Q: The target is an AraC family transcriptional regulator from Verrucomicrobiota, and the binder is a 68-residue minibinder.

Target sequence: MKPSTLLAHDPRMARVRTQLGRNLDEPLDLETLARDAGVSVRQLERVFARCWGESPRACRRRLRLERAARRLRRSRRSILTIALEAGYASHEAFTRGFTARFGRGPAEYRKSGDVTTAPRDRHMMWTQAWATGLRRHVERPTQTRDTGPA

Starting design: PETEEERDYRRIRELFLQAYNLDAEIDGSGRIDEEKNRRLRSILEEMMSLAKKVGDPFLQAFLVDMLN

Structure prediction before any mutation:
């Protein structure tokens, strides 16, 4: 596999993406993000989607749901608290959005500690990170030593 | 001979596997384990330091997500 210039994305959009991740609890302010990146809001939306495959707003929603999934398994926070932190106004709305993303409701997801019962959602996060965030050295992709997650 | 950048990426890949496996242990245990949570954060932070050194903005974005 040779990730051509497709993986060499716009560094400004990587910084915007990082800023989105650092500010998940703040209101989304596209004007400020665009200004900080030196682009218009229209250009931000277009270039960000080209780089990341989703709008900045969709990206923020997804990141909030992924953080919610981690909090469900790694904290004692109530599901309602986690739903509010993910930007949902109600438990029911959160359950629908979470189920659409992870294939099961938040309460069921929290109770199922078995990696095999949720391999699609967790494995996909790590696999996508591996594929998009890491470069391959061309000369010796020796499989047995540098194999990523199964 | 392996370049410094290649060495840094090899270390990142090693840390990635450790983080992936520890993340799976945390999720599979069914219990809150603060020591494992701290250890996972430490691994991710070392990866972030390396990601900044090699100048990889996409890896940095991923690590911000995981450190949330």
């Amino acid at each position: 596999m040779k990730p051509s210039t497709l993986l060499a994305h716009d560094p400004r959009m990587a910084r915007v993406r990082t800023q989105l991740g650092r500010n998940l609890d703040e209101p989304l302010d596209l004007e400020t993000l665009a200004r900080d990146a030196g682009v218009s809001v229209r250009q931000l939306e277009r270039v960000f989607a080209r780089c990341w495959g989703e709008s900045p707003r969709a990206c923020r929603r997804r990141l909030r749901l992924e953080r919610a999934a981690r909090r469900l398994r790694r904290s004692r926070r109530s599901i309602l608290t986690i739903a509010l932190e993910a930007g949902y106004a109600s438990h029911e709305a959160f359950t629908r959005g979470f189920t659409a993303r992870f294939g099961r409701g938040p309460a069921e997801y929290r109770k199922s500690g078995d990696v095999t019962t949720a391999p699609r959602d967790r494995h996909m996060m790590w696999t996508q990170a591996w594929a998009t965030g890491l470069r391959r050295h061309v000369e010796r992709p020796t499989q047995t030593r540098d194999t990523g997650p199964a | 001979p392996e370049t410094e950048e290649e060495r840094d990426y090899r270390r990142i890949r090693e840390l990635f596997l450790q983080a992936y496996n520890l993340d799976a242990e945390i999720d599979g245990s069914g219990r809150i384990d603060e020591e494992k949570n701290r250890r996972l954060r430490s691994i991710l932070e070392e990866m972030m330091s390396l990601a900044k050194k090699v100048g990889d903005p996409f890896l940095q974005a991923f690590l911000v997500d995981m450190l949330n």

How does this design sit on the target?

A: Every structure and binding outcome here is predicted rather than measured. The binder has three helices. On helix 1, I12, F16, A19 and Y20 cover a hydrophobic patch formed by target W126, W130 and L134, while D23 and D27 meet target arginines. On helix 3, P57 and F58 sit near target A14 and H9, F62 and M66 lean on target W126, and D65 forms a salt bridge with target R17. This design is the reference until a variant beats it, and each variant is made from the current reference.

Q: Take E6Y/F16H/N68D. E6 has no stable contact, F16 lies in the hydrophobic patch, and terminal N68 touches target R67 and hydrogen-bonds to the backbone of target G21. Is this variant worse at binding than the reference?

A: Yes, it is predicted to be worse. It has no reliable pose, so its contacts cannot be read. The more polar histidine may suit the patch poorly, but the three mutations cannot be separated.

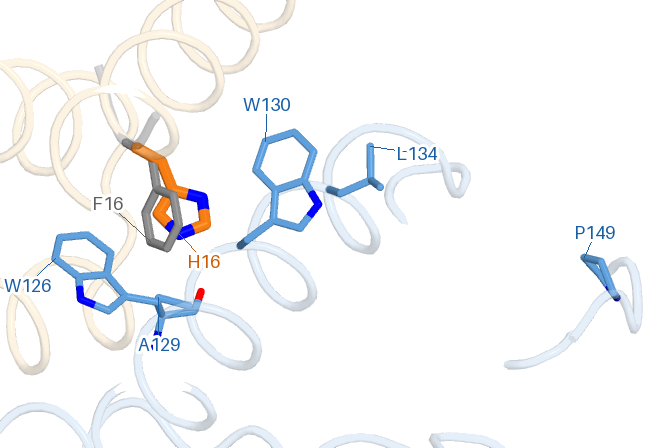
F16H, with the old side chain gray and the new one orange, beside target W126, W130 and L134 in blue. Each close-up shows one of several predicted models, with close polar atoms joined by dashes; the text goes by what most predictions agree on, which may be fewer bonds.

Q: Binder R13 rests on target W130, V64 on target G21 and R22, and D65 engages target R17, L63 and R70. What's the binding outcome of R13L/V64D/D65E?

A: A predicted reduction, with no dependable placement on the target. Possibly aspartate loses valine's nonpolar packing, or the longer glutamate fits the salt bridge less well.

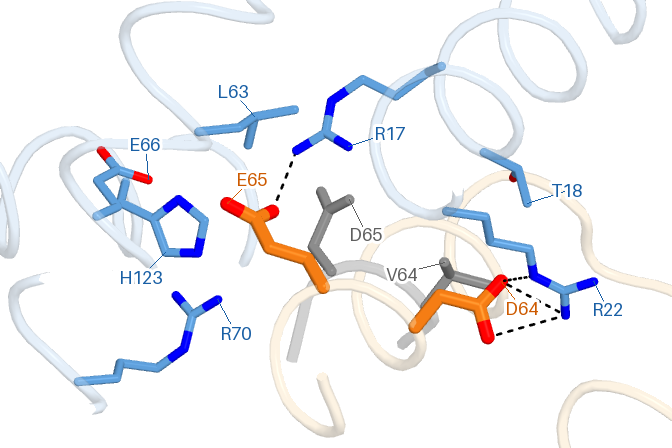
D65E and V64D with target R17, T18, R22, L63 and R70.

Q: I32, in a binder loop, lies against target R74, S75 and R76. Q60 grazes target T18, and N68 holds target G21 and R67. How does I32G/Q60L/N68F stack up against the reference?

A: Behind it in the predictions, and its pose is uncertain. Glycine removes the loop's packing side chain and phenylalanine cannot make asparagine's hydrogen bond, so either could contribute.

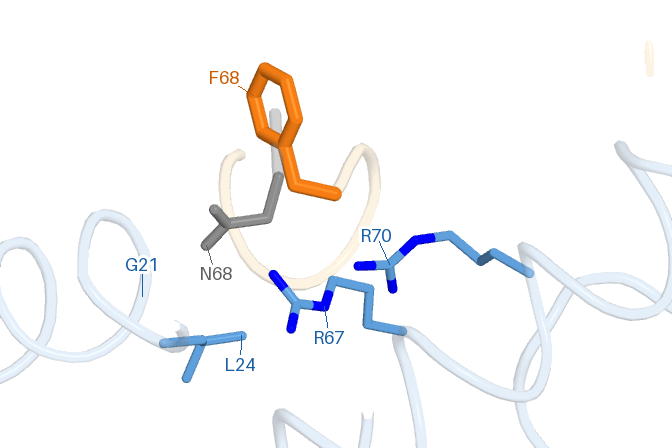
N68F with target G21, L24, R67 and R70.

Q: K52, on binder helix 2, sits close to target R22, another positive charge. Explain what K52E does to binding.

A: It greatly enhances predicted binding, and this variant becomes the reference. E52 forms a salt bridge with target R22, so the likely cause is repulsion turned into attraction. Elsewhere, binder N68 gains target L24, while D27 loses target R73 and F58 loses target W52.

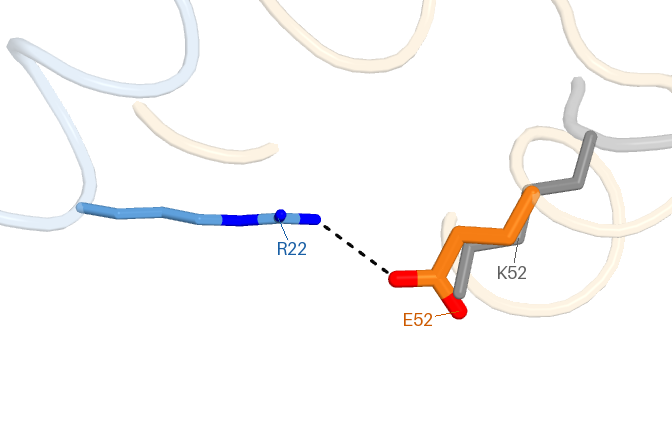
K52E with target R22.

Q: Binder I12 touches target L134, A19 touches target W126, and N37 on helix 2 hydrogen-bonds to the backbone of target R74. Does I12E/A19G/N37G bind worse than the reference?

A: Yes, as modelled. E12 gains a salt bridge with target R136, but G19 hardly reaches target W126 and G37 has no lasting contact. Lost packing and two glycines, which tend to loosen helices, may outweigh the new charge pair.

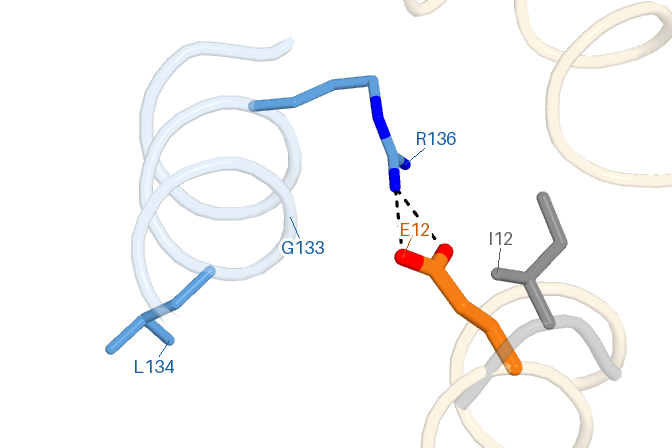
I12E with target G133, L134 and R136.

Q: Binder E52 now pairs with target R22. What's the binding outcome of E52N?

A: A computed reduction. N52 only brushes target R22, and binder N68 slips off target L24. This suggests that the negative charge itself helps, beyond the removal of lysine's repulsion.

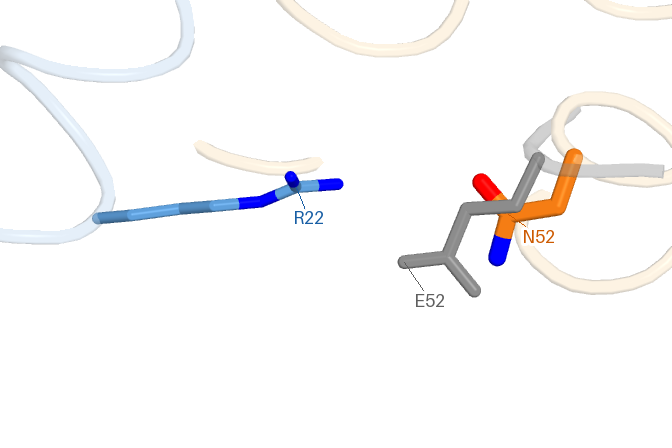
E52N with target R22.

Q: F16N/D65I changes the phenylalanine in the hydrophobic patch and the aspartate paired with target R17. How does it compare with the reference?

A: It falls behind on predicted binding. N16 makes no consistent contact. I65 touches target L63 and keeps the backbone hydrogen bond to target R70, but the salt bridge is gone. Both sites probably receive the wrong chemistry: a polar group among hydrophobes, and a hydrocarbon beside a charge.

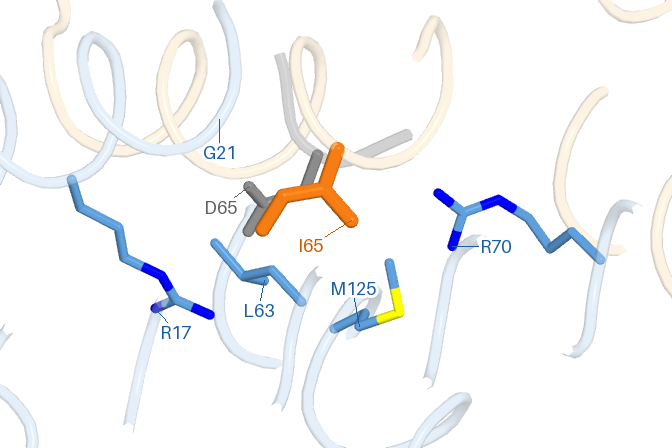
D65I with target R17, L63, R70 and M125.

Q: Binder F58 nestles against target H9, D10, P11 and A14. Explain what F58W does to binding.

A: It leaves predicted binding about unchanged, so it is not kept. W58 retains target A14 and reaches target P3, L7, A8, W52 and T132. The larger ring seems to trade one set of contacts for another of similar worth.

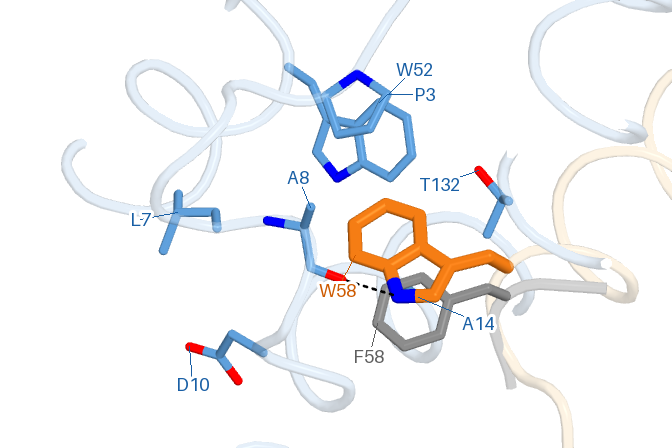
F58W with target P3, L7, A8, A14, W52 and T132.

Q: Binder I26 leans on target R74, and P57 on target P11 and A14. Is I26V/P57A worse at binding than the reference?

A: Yes, far worse in the predictions, with no trustworthy pose. Both mutations shrink a packing side chain, and proline's rigid ring may also help shape the start of helix 3. Neither is tested alone.

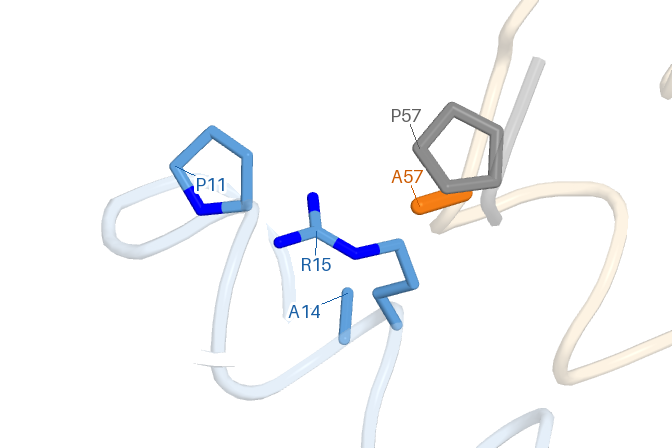
P57A with target P11, A14 and R15.

Q: L17 on binder helix 1 has no regular partner, while F58 meets target H9, D10, P11 and A14. What's the binding outcome of L17P/F58Y?

A: A predicted improvement, and both mutations enter the reference. Y58 touches target L6, H9 and A14, hydrogen-bonding to H9 and the backbone of target D10. Binder P57 gains a backbone hydrogen bond to target T18. These bonds may help. P17 stays out of contact, but proline can bend a helix, so an indirect effect is also possible.

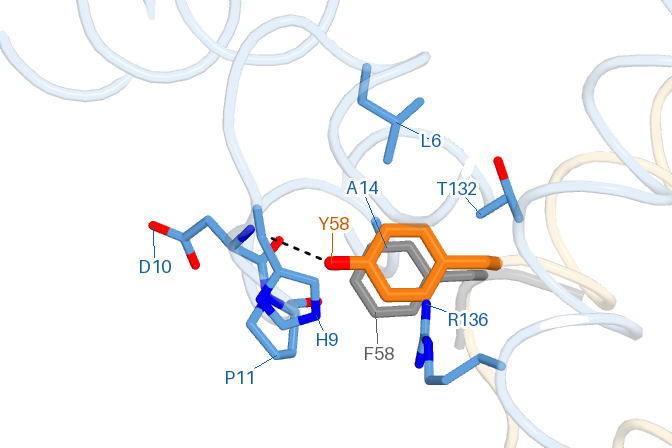
F58Y with target L6, H9, D10 and A14.

Q: Binder F16 spans the hydrophobic patch, P57 meets target A14 and T18, and L59 rests on target G133 and L134. How does F16I/P57Q/L59V stack up against the reference?

A: Behind it, as computed. I16 keeps target W126 and W130 but loses L134, Q57 shifts to target R15, and V59 only skims target A129 and W130. Thinner coverage of the patch is a plausible cause, as is the loss of proline.

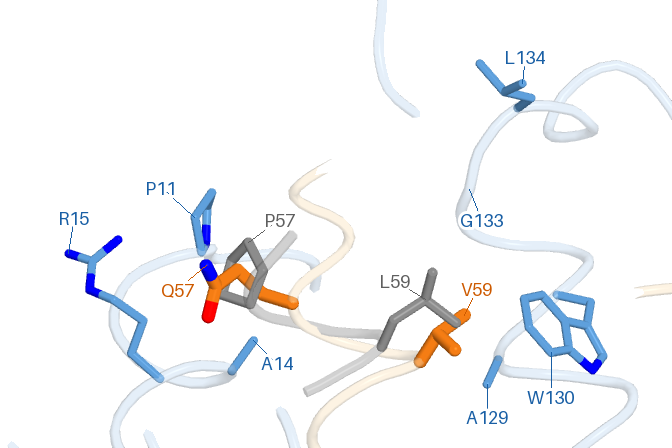
P57Q and L59V with target A14, R15, A129, W130 and L134.

Q: Binder F16, Y20 and F62 all touch target W126. Y20 also hydrogen-bonds to target H123, and F62 meets target M125 and A129. Explain what F16W/Y20W/F62Y does to binding.

A: Predicted binding stays about the same, and the reference stands. W16 moves to target T127, Y62 moves to target W52, and W20 has no persistent contact. The contacts do not explain why so much rearrangement costs so little.

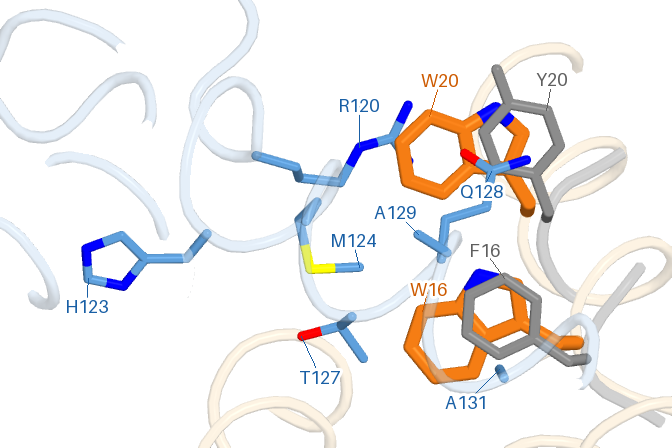
F16W and Y20W with target H123, M124, T127 and A129.

Q: Binder P57 sits by target A14 and T18, and F62 by target M125, W126 and A129. Does P57R/F62L bind worse than the reference?

A: Yes, it is expected to be far worse. R57 brings a positive charge near target R15, L62 keeps only target A129, and binder Y58 loses target L6 and H9 while gaining L7. Repulsion and reduced packing probably combine.

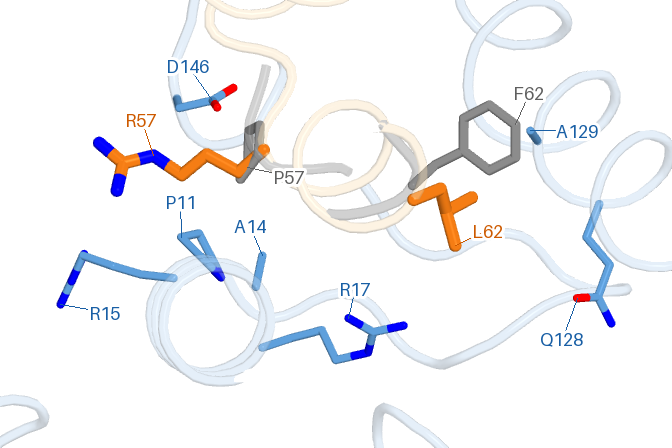
P57R and F62L with target P11, A14, R15 and A129.

Q: Binder N37 hydrogen-bonds to target R74, Y58 does so to target H9 and D10, and A61 lies against target R17 and T18. What's the binding outcome of N37I/Y58F/A61V?

A: A modelled improvement, making this the reference. I37 packs against target R74, F58 returns to target H9, D10, P11 and A14, and V61 adds target A14 and W52. Fuller nonpolar packing may be responsible, though no single mutation can take the credit. Tyrosine's hydrogen bonds appear dispensable here.

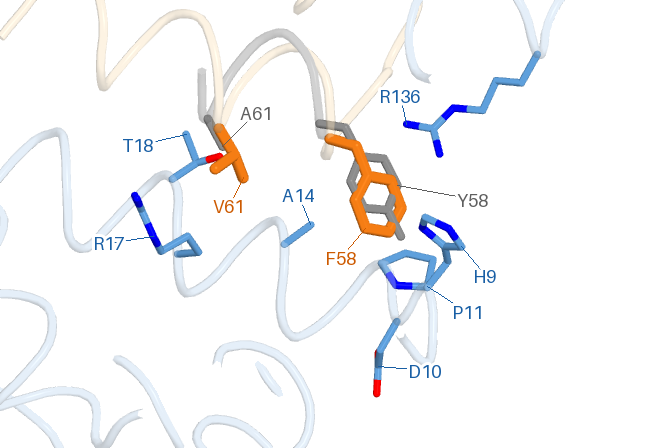
Y58F and A61V with target H9, D10, P11, A14, R17 and T18.

Q: Binder P17 has no steady partner, D27 pairs with target R74, and M66 touches target R122, M125 and W126. How does P17L/D27E/M66Q compare with the reference?

A: It trails in the predictions. L17 remains out of contact and E27 bridges to both target R73 and R74, but Q66 makes only glancing contacts. The extra salt bridge apparently does not make up for the other changes, and which mutation hurts is unclear.

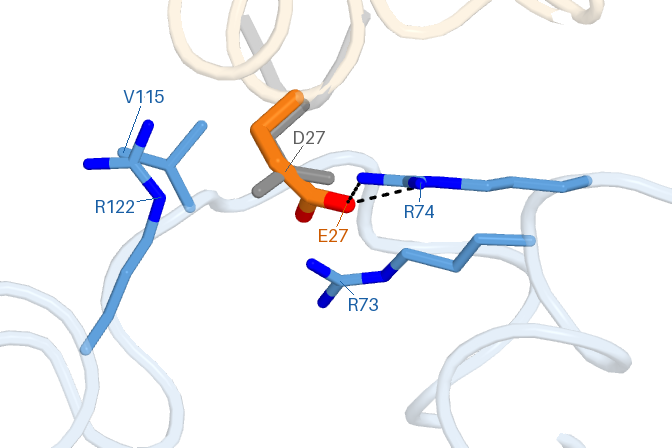
D27E with target R73, R74, V115 and R122.

Q: Binder V64 covers target T18, G21 and R22, while D65 engages target R17, R70 and M125. Explain what V64N/D65Y does to binding.

A: It impairs predicted binding. Y65 touches target L63 and hydrogen-bonds to target E66 and R70, but the salt bridge with target R17 disappears, and N64 loses target R22. The new bonds seem a poor exchange for the charge pair and valine's packing.

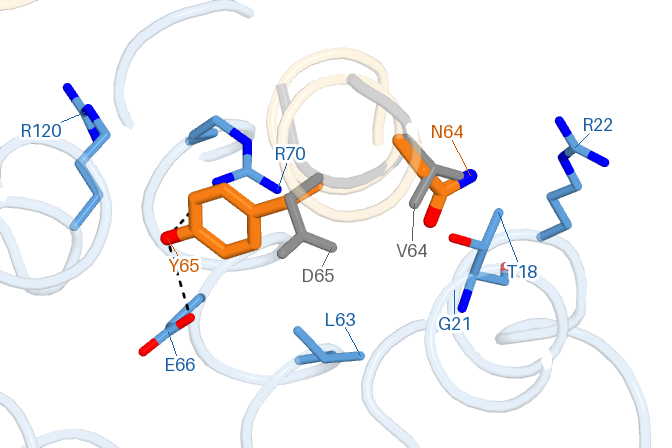
D65Y and V64N with target T18, G21, R22, L63, E66 and R70.

Q: Binder Y20 meets target H123 and W126, and F62 meets target M125, W126 and A129. Is Y20W/F62M worse at binding than the reference?

A: No, they are predicted to be comparable, and the reference stays. W20 keeps both partners without the hydrogen bond, and M62 holds only target W126. Both positions seem to tolerate other bulky side chains.

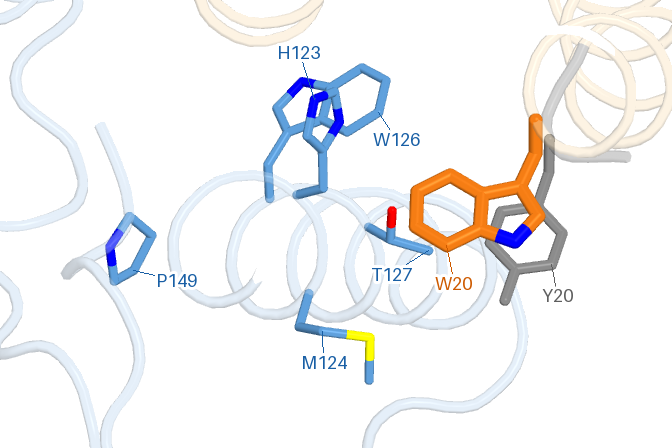
Y20W with target H123, M124, W126 and T127.

Q: Binder P1 and N21 make no stable contacts, while M66 lies against target R122, M125 and W126. What's the binding outcome of P1M/N21Q/M66Q?

A: No meaningful shift is predicted, so these are not adopted. M1 and Q21 stay off the interface, and Q66 rests on target W126. Since glutamine is tolerated here, M66Q alone may not explain the decline with P17L/D27E/M66Q.

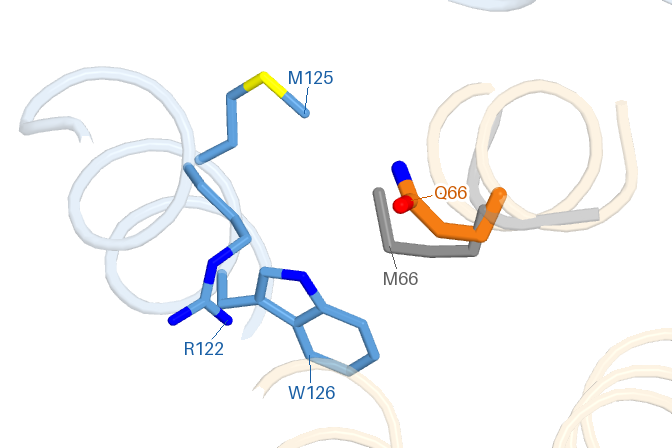
M66Q with target R122, M125 and W126.

Q: Which design comes out best overall?

A: The one carrying L17P/N37I/K52E/A61V, with position 58 back at phenylalanine. Its predicted binding is far better than the starting design's, and its interface is modelled with confidence.

Final design: PETEEERDYRRIRELFPQAYNLDAEIDGSGRIDEEKIRRLRSILEEMMSLAEKVGDPFLQVFLVDMLN

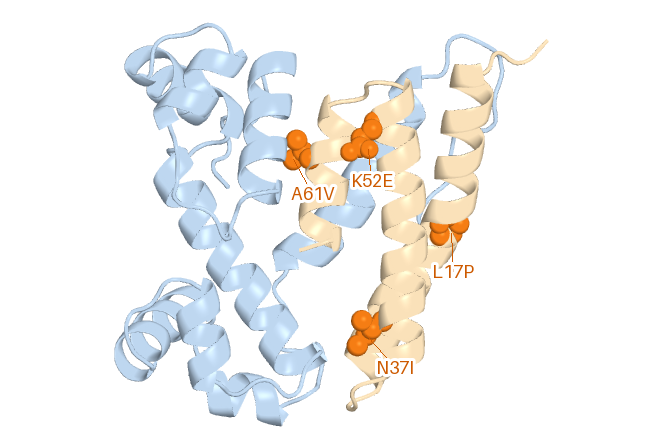
The final complex, with the target pale blue, the binder pale orange and the side chains that differ from the start as orange spheres.

Q: What does this target want from a binder?

A: The predictions favor nonpolar packing flanked by acidic residues that face the target's arginines. The clearest evidence is for glutamate at binder position 52, opposite target R22, where it beats both lysine and asparagine. Binder D65 pairs with target R17, and D23 and D27 serve the area around target R74, although D23 is never varied.

The remaining preferences mostly rest on combined mutations. In the binder, the predictions favor a large aromatic at 16, with I12, A19 and L59, for the patch of target W126, W130 and L134. They favor P57, an aromatic at 58 and V61 near target A14, V64 beside target G21, and isoleucines at 26, 32 and 37 around target R74. Binder positions 20 and 62 accept several bulky side chains, and 66 can accept glutamine. Binder P17 is carried along, but no contact shows a role for it.

The predictions disfavor positive charges beside target R15 or R22, shrinking the packing side chains, and smaller or polar residues at binder position 16. Every variant that replaces binder P57 or D65 is also predicted to bind worse.